Interviewer: The target is a thioredoxin family protein from Paenibacillus: MRLLKFYQENCAPCKSVDTFLKNNDVEFQDIHAFDQAHLSAAYAIGSVPTLILLNDDGNEVGRSIGFKPEEIKALVSQFLI

The starting antibody Fv, with heavy chain (HC) and light chain (LC) each numbered sequentially, is: VH: QVQLVQSGAEVKKPGASVKVSCKASGYTFKQNVRHWVRQAPGQGLEWIGKINTRTGSTHFNQKFEDRATLTVDRSTSTVYMELSSLRSEDTAVYYCAKIDLFGLAYWGQGTTVTVSS VL: DIQMTQSPSSLSASVGDRVTITCRTSGNIYNDLAWYQQKPGKAPKLLIYNADELEDAVPSRFSGSGSGTDYTLTISSLQPEDFATYYCQHTWSELLTFGGGTKVEIK

Modelled complex:
């Protein structure tokens, strides 16, 4: 599985998600939502931050939008097991 | 099962350096970070820092930033913590530890470092 | 950085007593808090993560509660093997921070 984090600059909740993941030693791929607009379109990203969990085939199996600690914990628990 | 095995006890003089190893074995999760924590006699737990074993990236408690060095040997799954310019107050048990999900679930057995003149 | 205050620093209790240990933080840590048990000469053992989630093989007499800045570890009926030092810990700032510890001693 892979964890994607869609972000942009000057985004306080993006920083909160980043800090939470890093402080819990969770690895993820940063995707700049504007600079990589083709990925934002492919995953239908409407706002940042958005976390996308992909299976080994590259298919989305979950997402979390915004800074929602309990939702993020549930999502990353699937990723880490 | 994940195991963290540390090198043996060290006795050092003030001003010396110590290098403690932490070897991981068994099944590992996607959290690729090793933490270091110490405990002076009769005292609480003190976080020293961490290293990402995949990338080599490090972060330190500011108290140790000038004296602590973390390195990794990926071929042996071994992390090294070096503390330089030792003082008597560096006498402690040094632990390596690893997060599983949201807590430090795996701990090494500890390495006693004694600094005495 | 977020400061952590653990209380009490020590307590004396009898087998069968209900024991309560608290951690207070200077800012919201969003339940990203763990509790550890440590016996003399041993490494700490994870008891609880995410404020209230019991680690595998931890007896159900241990429970965690709290939110925001106030968190509690409770031992509902103290057993002889529970005499130890307990630590809280959070990772919300860029630093991994432990509380000062609570020594639980036999009365």
């Amino acid at each position: 599985m892979r964890l994607l984090k869609f972000y942009q600059e000057n985004c306080a909740p993006c920083k909160s998600v980043d800090t939470f993941l890093k402080n819990n030693d969770v690895e993820f791929q940063d995707i700049h939502a504007f600079d990589q607009a083709h990925l934002s379109a492919a995953y239908a990203i409407g706002s940042v931050p958005t976390l996308i969990l992909l299976n080994d085939d590259g298919n989305e199996v979950g997402r979390s939008i915004g800074f929602k600690p309990e939702e993020i914990k549930a999502l990353v628990s699937q990723f880490l097991i | 099962q994940v195991q963290l095995v540390q090198s043996g006890a060290e006795v050092k003089k003030p001003g010396a350096s110590v290098k403690v190893s932490c070897k991981a074995s068994g099944y590992t999760f996607k959290q690729n970070v090793r933490h270091w924590v110490r405990q002076a006699p009769g005292q609480g737990l003190e976080w020293i820092g961490k290293i990402n074993t995949r990338t080599g990236s490090t972060h330190f408690n500011q108290k140790f930033e000038d004296r602590a060095t973390l390195t990794v040997d990926r071929s042996t799954s071994t992390v090294y913590m070096e503390l330089s310019s030792l003082r008597s107050e560096d006498t402690a048990v040094y632990y390596c530890a690893k997060i599983d999900l949201f807590g430090l679930a795996y701990w090494g057995q500890g390495t006693t470092v004694t600094v005495s003149s | 950085d977020i400061q952590m205050t653990q209380s009490p620093s020590s307590l004396s209790a009898s087998v069968g007593d209900r024991v309560t240990i608290t951690c207070r933080t200077s800012g919201n840590i969003y339940n990203d808090l763990a509790w550890y048990q440590q016996k003399p000469g041993k490494a700490p053992k994870l008891l609880i993560y995410n404020a209230d989630e019991l680690e595998d093989a931890v007896p159900s007499r241990f429970s965690g509660s709290g939110s925001g800045t106030d968190y509690t570890l409770t031992i509902s009926s103290l057993q002889p093997e529970d005499f130890a030092t307990y630590y809280c810990q959070h990772t919300w700032s860029e630093l991994l921070t432990f509380g000062g510890g609570t020594k639980v001693e036999i009365k």

Designer: Every structure and every effect on binding here comes from computation, not experiment.

Interviewer: Would HC p.Asn52Leu be predicted to bind better or worse than the starting design?

Designer: Far worse. HC Asn52, in CDR-H2, hydrogen bonds to target Glu27, and with leucine the complex has no reliable predicted arrangement. Leucine cannot donate that bond, and probably leaves the carboxylate against a greasy surface.

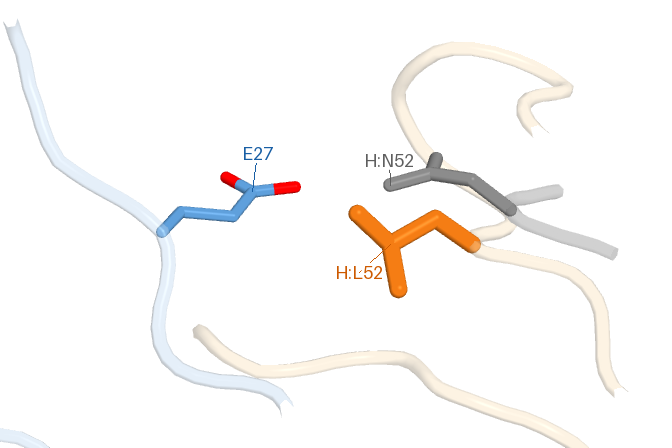
HC p.Asn52Leu beside target Glu27, with the old side chain gray, the new one orange and the target's residues blue. Throughout, dashed lines are the polar contacts of just the one model drawn; the discussion ignores those that don't recur across predictions.

Interviewer: Before I order HC p.Ile99Met + LC p.Thr91Ser, is it expected to hurt binding?

Designer: No, it is predicted to help, and becomes the running best. In CDR-H3, HC Ile99 rests against target Asn24, while the longer, flexible methionine also reaches Asp25. LC Ser91, in CDR-L3, keeps threonine's contact and backbone hydrogen bond with target Asn23. HC Asn32 stops packing against target Glu27. The added reach may explain the gain, but neither substitution is tested alone.

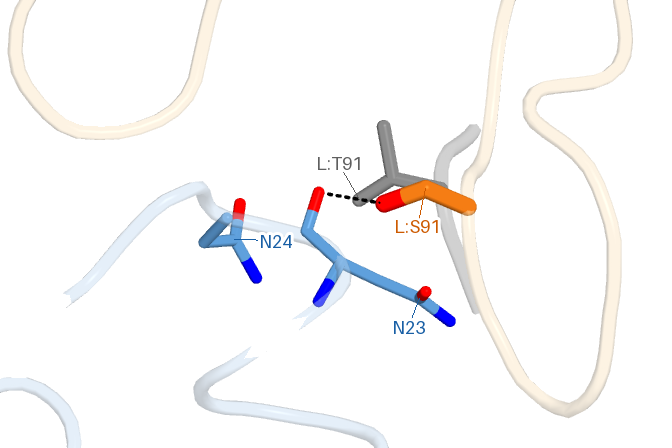
LC p.Thr91Ser with target Asn23 and Asn24.

Interviewer: How does modelled binding shift, if at all, with HC p.Lys30Pro + LC p.Asp32Leu?

Designer: Sharply downward, with no dependable binding mode. HC Lys30, in CDR-H1, hydrogen bonds to the backbone of target Phe79 and lies against Leu80. LC Asp32, in CDR-L1, touches target Phe20 and hydrogen bonds to Asn24. Neither new side chain can form such bonds, and proline also constrains its loop, so either could be responsible.

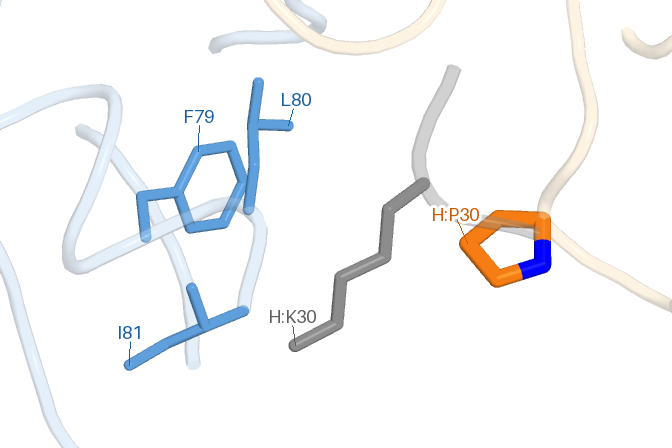
HC p.Lys30Pro, overlaid on the earlier design's pose, with target Phe79, Leu80 and Ile81.

Interviewer: Is HC p.Leu101Tyr + LC p.Tyr30Glu a predicted gain in affinity?

Designer: No, predicted affinity falls steeply, and the complex cannot be placed with confidence. HC Leu101 sits against target Leu80. LC Tyr30 covers target Phe67 and Pro69, and its backbone hydrogen bonds to Lys73. Tyrosine may crowd the first hydrophobic patch, and glutamate may bring an unwelcome charge to the second.

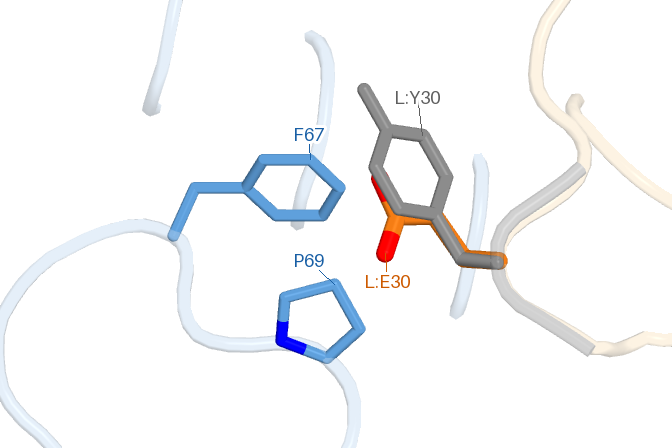
LC p.Tyr30Glu, overlaid on the earlier design's pose, with target Phe67 and Pro69.

Interviewer: What would you anticipate from HC p.His35Lys + HC p.Asn52Arg?

Designer: A large predicted decline. HC Lys35 turns histidine's hydrogen bond with target Asp25 into a salt bridge. HC Arg52 gives up asparagine's hydrogen bond to target Glu27, merely lying against it while bonding to the Asp25 backbone. As with leucine, losing the Glu27 bond may matter. The new positive charges might also crowd HC Lys50 and Arg54, which already pair with these acids.

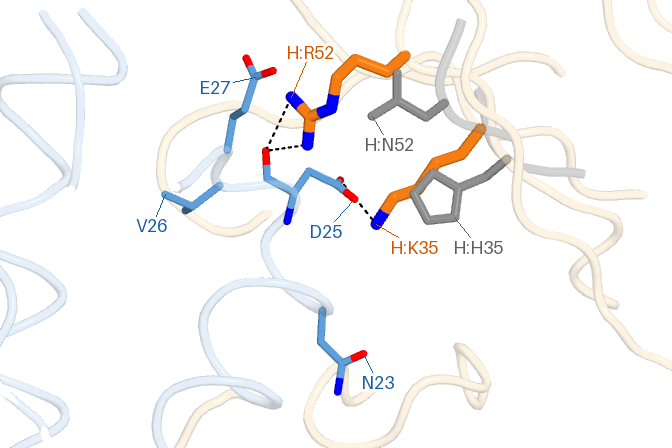
HC p.His35Lys + HC p.Asn52Arg with target Asn23, Asp25, Val26 and Glu27.

Interviewer: If the binder carries LC p.Asn50Tyr, does predicted binding get stronger?

Designer: Yes, and this becomes the running best. LC Asn50, in CDR-L2, touches only target Lys73, whereas tyrosine spans Lys73 and Phe20. Nearby, LC Glu53 gains a salt bridge to target Lys73, and LC Asn31 a hydrogen bond to target Glu70. The backbone bonds from LC Tyr30 and Asn31 to that lysine disappear, as does LC Trp92's contact with target Phe20. The ring's broader coverage seems to outweigh those losses.

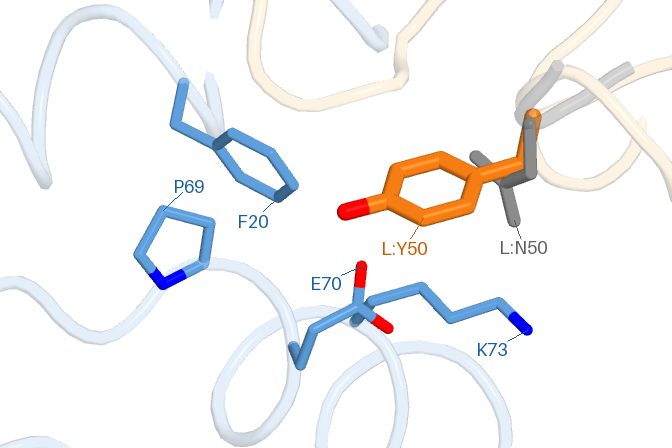
LC p.Asn50Tyr with target Phe20, Pro69, Glu70 and Lys73.

Interviewer: Would HC p.Lys30Phe be expected to bind better or worse than the running best?

Designer: Far worse, and no convincing complex emerges. HC Lys30 lies along target Phe79 and Leu80, hydrogen bonds to the Phe79 backbone, and shares a backbone-to-backbone bond with target Glu27. Those hydrophobic neighbours might seem to invite a ring, but the site may need a slender, flexible chain.

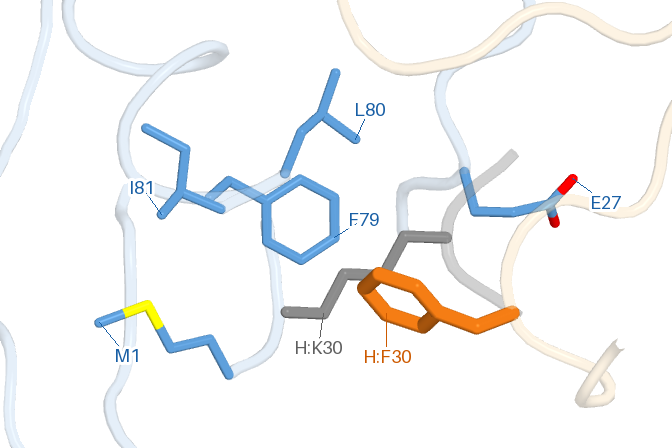
HC p.Lys30Phe, overlaid on the earlier design's pose, with target Met1, Glu27, Phe79, Leu80 and Ile81.

Interviewer: Before I order LC p.Asn31Glu + LC p.Glu94Asp, does it hurt binding in the model?

Designer: Yes, predicted binding suffers badly. LC Asn31's hydrogen bond to target Glu70 gives way to two negative charges close together. LC Asp94 still touches target Lys22 but loses the backbone bond to Asn23. Elsewhere, HC Lys30 loses its hydrogen bonds, while HC Asn32 and LC Ser91 gain bonds to the target. Repulsion is a plausible cause, though not an isolated one.

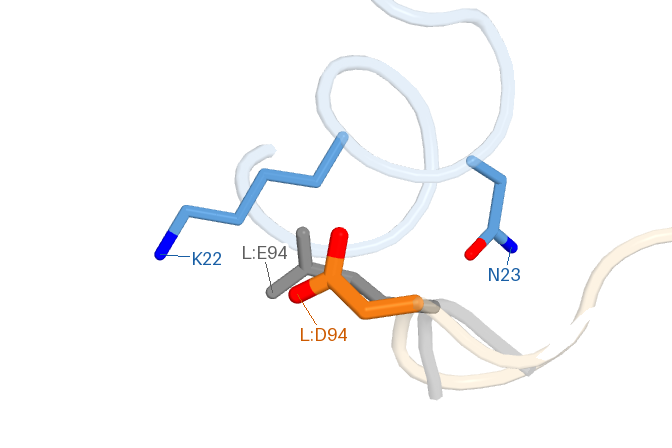
LC p.Glu94Asp with target Lys22 and Asn23.

Interviewer: Can you tell me how predicted binding shifts with HC p.Met99Arg + LC p.Asp32Asn?

Designer: It shifts upward, making this candidate the running best. HC Arg99 keeps methionine's packing on target Asn24 and Asp25, and adds a salt bridge to Asp25 and a hydrogen bond to the Asn23 backbone. LC Asn32 preserves the bond to target Asn24 without a negative charge. LC Trp92 gains contacts with target Thr19, Phe20 and Asn23, while LC Glu94 lets go of target Lys22 and Asn23. Both substitutions plausibly suit this acidic neighbourhood, and the credit cannot be divided.

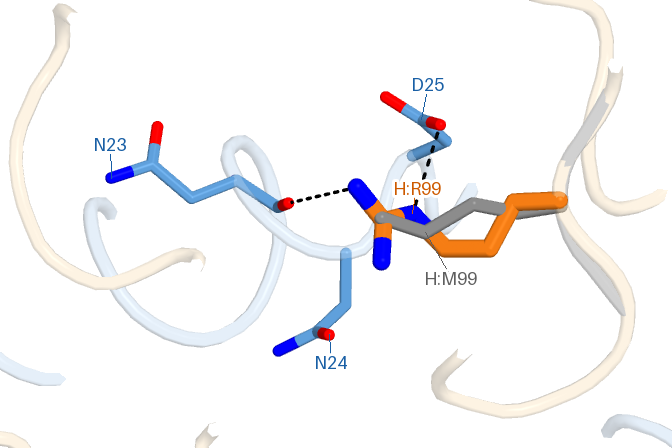
HC p.Met99Arg with target Asn23, Asn24 and Asp25.

Interviewer: Does HC p.Arg54Val + HC p.Arg99Phe count as a gain of affinity?

Designer: No, computed affinity drops heavily, and the binder's placement becomes uncertain. HC Arg54 forms a salt bridge with target Glu27, and HC Arg99 with target Asp25. Hydrophobic replacements can form neither, probably leaving this acidic loop short of partners.

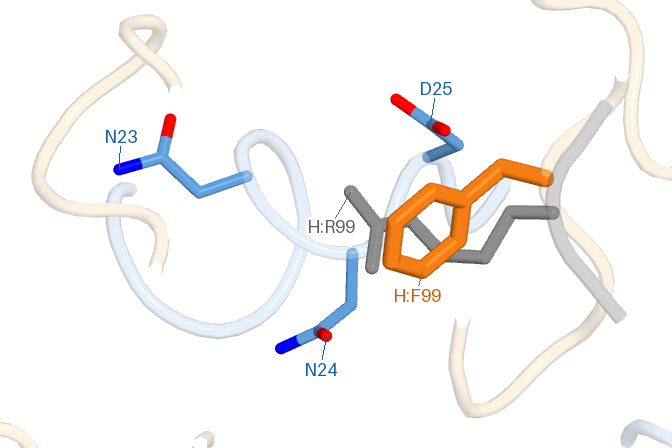
HC p.Arg99Phe, overlaid on the earlier design's pose, with target Asn23, Asn24 and Asp25.

Interviewer: What outcome would you anticipate for HC p.Val33Ile + LC p.Asn32Glu?

Designer: A steep decline in predicted binding. HC Ile33 meets target Asp25 as valine does, and LC Glu32 keeps the bond to target Asn24 while adding contact with Phe20. But the binder shifts, so HC Lys30 loses target Phe79 and HC Phe102 loses target Phe20. Both replacements are larger, and I suspect the centre of the interface has little spare room.

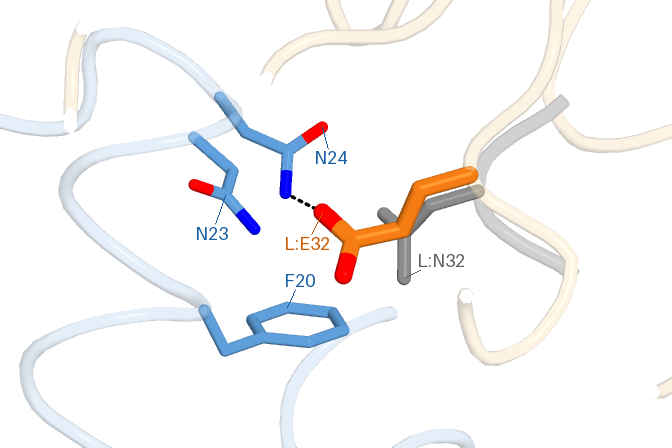
LC p.Asn32Glu with target Phe20, Asn23 and Asn24.

Interviewer: With HC p.Lys30Met + HC p.Val33Asn, would binding get stronger?

Designer: No, it is predicted to stay about the same, so the running best stands. HC Met30 loses the hydrogen bond to target Phe79 but keeps the packing on Phe79 and Leu80 and the backbone bond with Glu27. HC Asn33 adds a hydrogen bond to target Asp25, and HC Asn32 gains one to target Glu27. Gains may offset the loss. Methionine's resemblance to lysine also fits a preference for flexible chains at HC position 30.

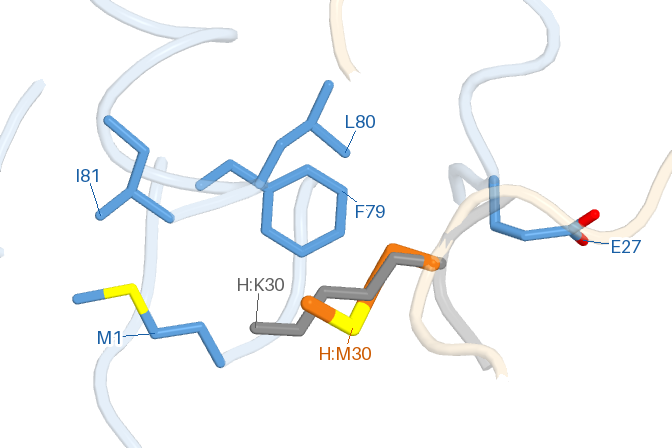
HC p.Lys30Met with target Met1, Glu27, Phe79, Leu80 and Ile81.

Interviewer: Is HC p.Phe102Tyr + LC p.Tyr50Pro modelled as better or worse than the running best?

Designer: Much worse, without a trustworthy pose. HC Phe102 nestles among target Phe20, Asn24, Lys73 and Val76, where an extra hydroxyl may not fit. In the running best, LC Tyr50 covers target Phe20, Glu70 and Lys73 and hydrogen bonds to Glu70, a reach proline lacks. Either change could account for the drop.

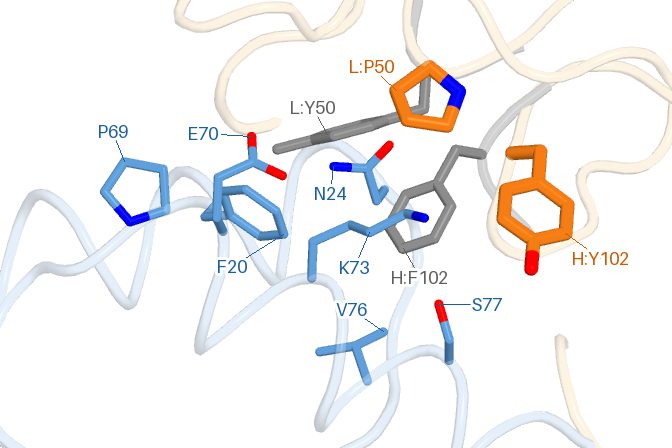
HC p.Phe102Tyr + LC p.Tyr50Pro, overlaid on the earlier design's pose, with target Phe20, Asn24, Pro69, Glu70, Lys73, Val76 and Ser77.

Interviewer: Before HC p.Gln31Asn + HC p.Arg54Thr goes on the order sheet, does it hurt?

Designer: Yes, predicted binding suffers. HC Gln31 hydrogen bonds to the backbone of target Asn24 and packs against Asp25 and Leu80, but the shorter asparagine only grazes Asn24 and Asp25. HC Thr54 gives up the salt bridge to target Glu27 and makes no lasting contact. HC Lys30 also loses its bond to target Phe79. Both replacements appear too short.

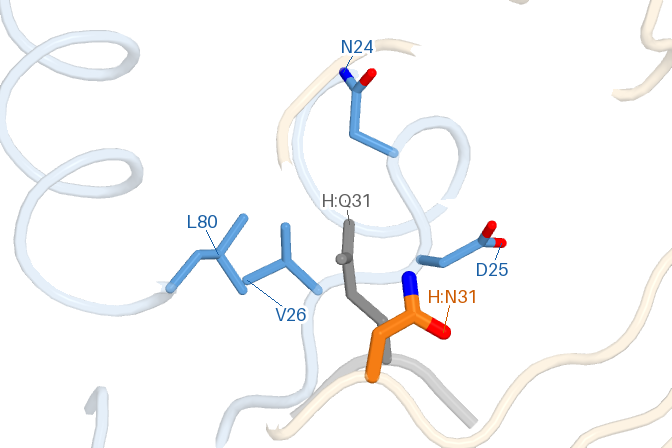
HC p.Gln31Asn with target Asn24, Asp25, Val26 and Leu80.

Interviewer: Which way, if any, does computed binding move with LC p.Tyr50Val?

Designer: Far downward. Valine retains only target Lys73, losing tyrosine's contacts with Phe20 and Glu70. LC Trp92 also loses its hold on target Phe20, Asn23 and Phe67. Together with the asparagine and proline results, this suggests that the position benefits from a large ring, and that hydrophobicity alone is not enough.

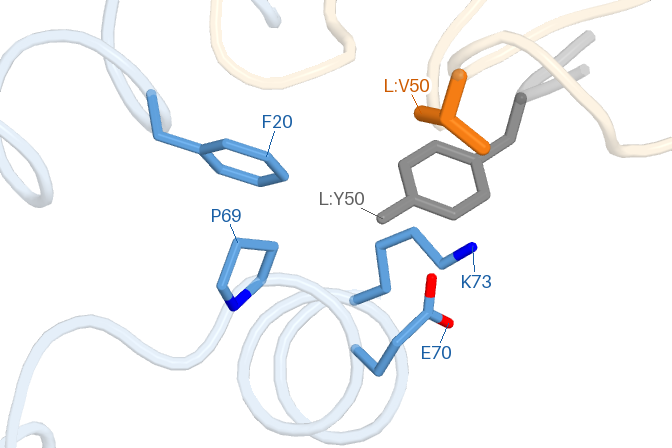
LC p.Tyr50Val with target Phe20, Pro69, Glu70 and Lys73.

Interviewer: Does HC p.Phe29Gly + LC p.Asn32Thr improve affinity?

Designer: No, predicted affinity is about unchanged, and the running best stays. HC Phe29 only brushes target Glu27, so glycine sacrifices little contact. LC Thr32 trades the hydrogen bond to target Asn24 for packing on Phe20. HC Lys30 gains a bond to the target Ile81 backbone, and HC Asn32 one to target Glu27. Compact size may matter more at LC position 32 than that particular bond.

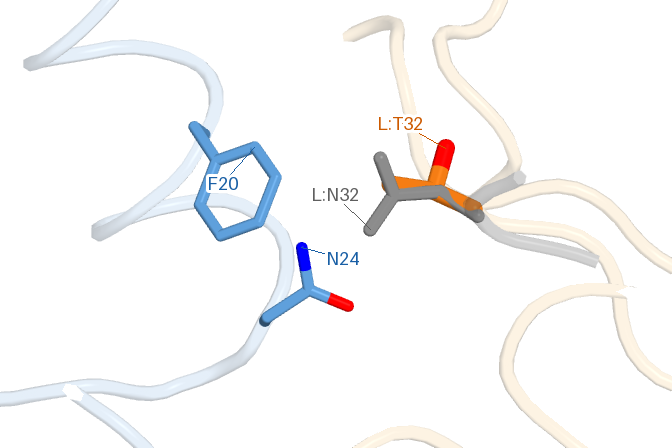
LC p.Asn32Thr with target Phe20 and Asn24.

Interviewer: And what would you expect from HC p.Val33Tyr + LC p.Trp92Glu?

Designer: A large predicted decline. HC Tyr33 still just packs against target Asp25. LC Trp92 spreads over target Thr19, Phe20 and Phe67, with a backbone bond to Asn23, whereas glutamate hardly reaches Asn23. LC Glu94 regains target Lys22 and Asn23, but HC Phe102 loses target Val76. Losing the aromatic cover is a likely cause, though tyrosine's bulk may contribute.

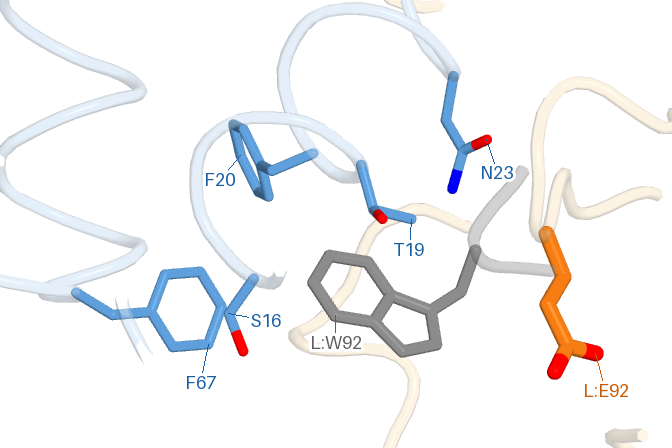
LC p.Trp92Glu with target Ser16, Thr19, Phe20, Asn23 and Phe67.

Interviewer: Which design is best overall?

Designer: The one carrying HC p.Ile99Arg + LC p.Asp32Asn + LC p.Asn50Tyr + LC p.Thr91Ser. It is predicted to bind far better than the starting design, with a confidently modelled interface.

Its sequence is: VH: QVQLVQSGAEVKKPGASVKVSCKASGYTFKQNVRHWVRQAPGQGLEWIGKINTRTGSTHFNQKFEDRATLTVDRSTSTVYMELSSLRSEDTAVYYCAKRDLFGLAYWGQGTTVTVSS VL: DIQMTQSPSSLSASVGDRVTITCRTSGNIYNNLAWYQQKPGKAPKLLIYYADELEDAVPSRFSGSGSGTDYTLTISSLQPEDFATYYCQHSWSELLTFGGGTKVEIK

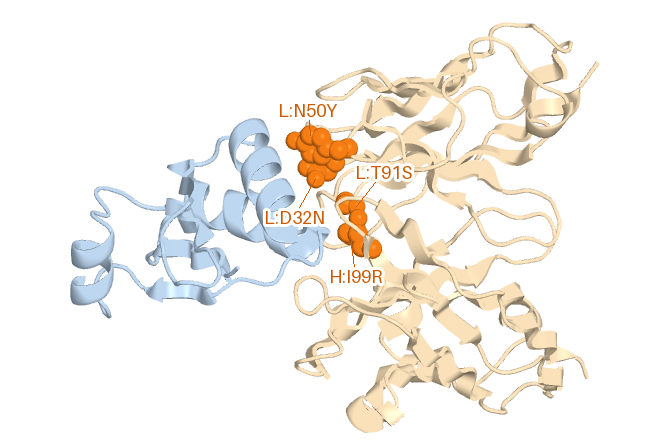
The whole final complex, with the target pale blue, the binder pale orange and the side chains that differ from the start as orange spheres.

Interviewer: What does this target want from a binder?

Designer: The predictions favor well-placed hydrogen bond donors and positive charges along its acidic loop: HC His35, Lys50 and Arg99 for target Asp25, and HC Asn52 and Arg54 for target Glu27. HC Gln31 and the LC Trp92 and Ser93 backbones add bonds to target Asn24 and Asn23.

They favor aromatics around target Phe20, Phe67 and Lys73, namely HC Phe102 and LC Tyr30, Tyr50 and Trp92, with LC Glu53 pairing with that lysine. Target Phe79 and Leu80 suit a flexible chain at HC position 30, with HC Leu101 alongside. HC position 33 and LC position 32 seem best kept compact.

They disfavor leucine at HC position 52, a ring at HC position 30 and a small residue at LC position 50. On the weaker evidence of paired substitutions, avoid shortening side chains that reach the acidic loop, crowding it with further positive charge, or placing acids beside target Glu70 or on the aromatic patch.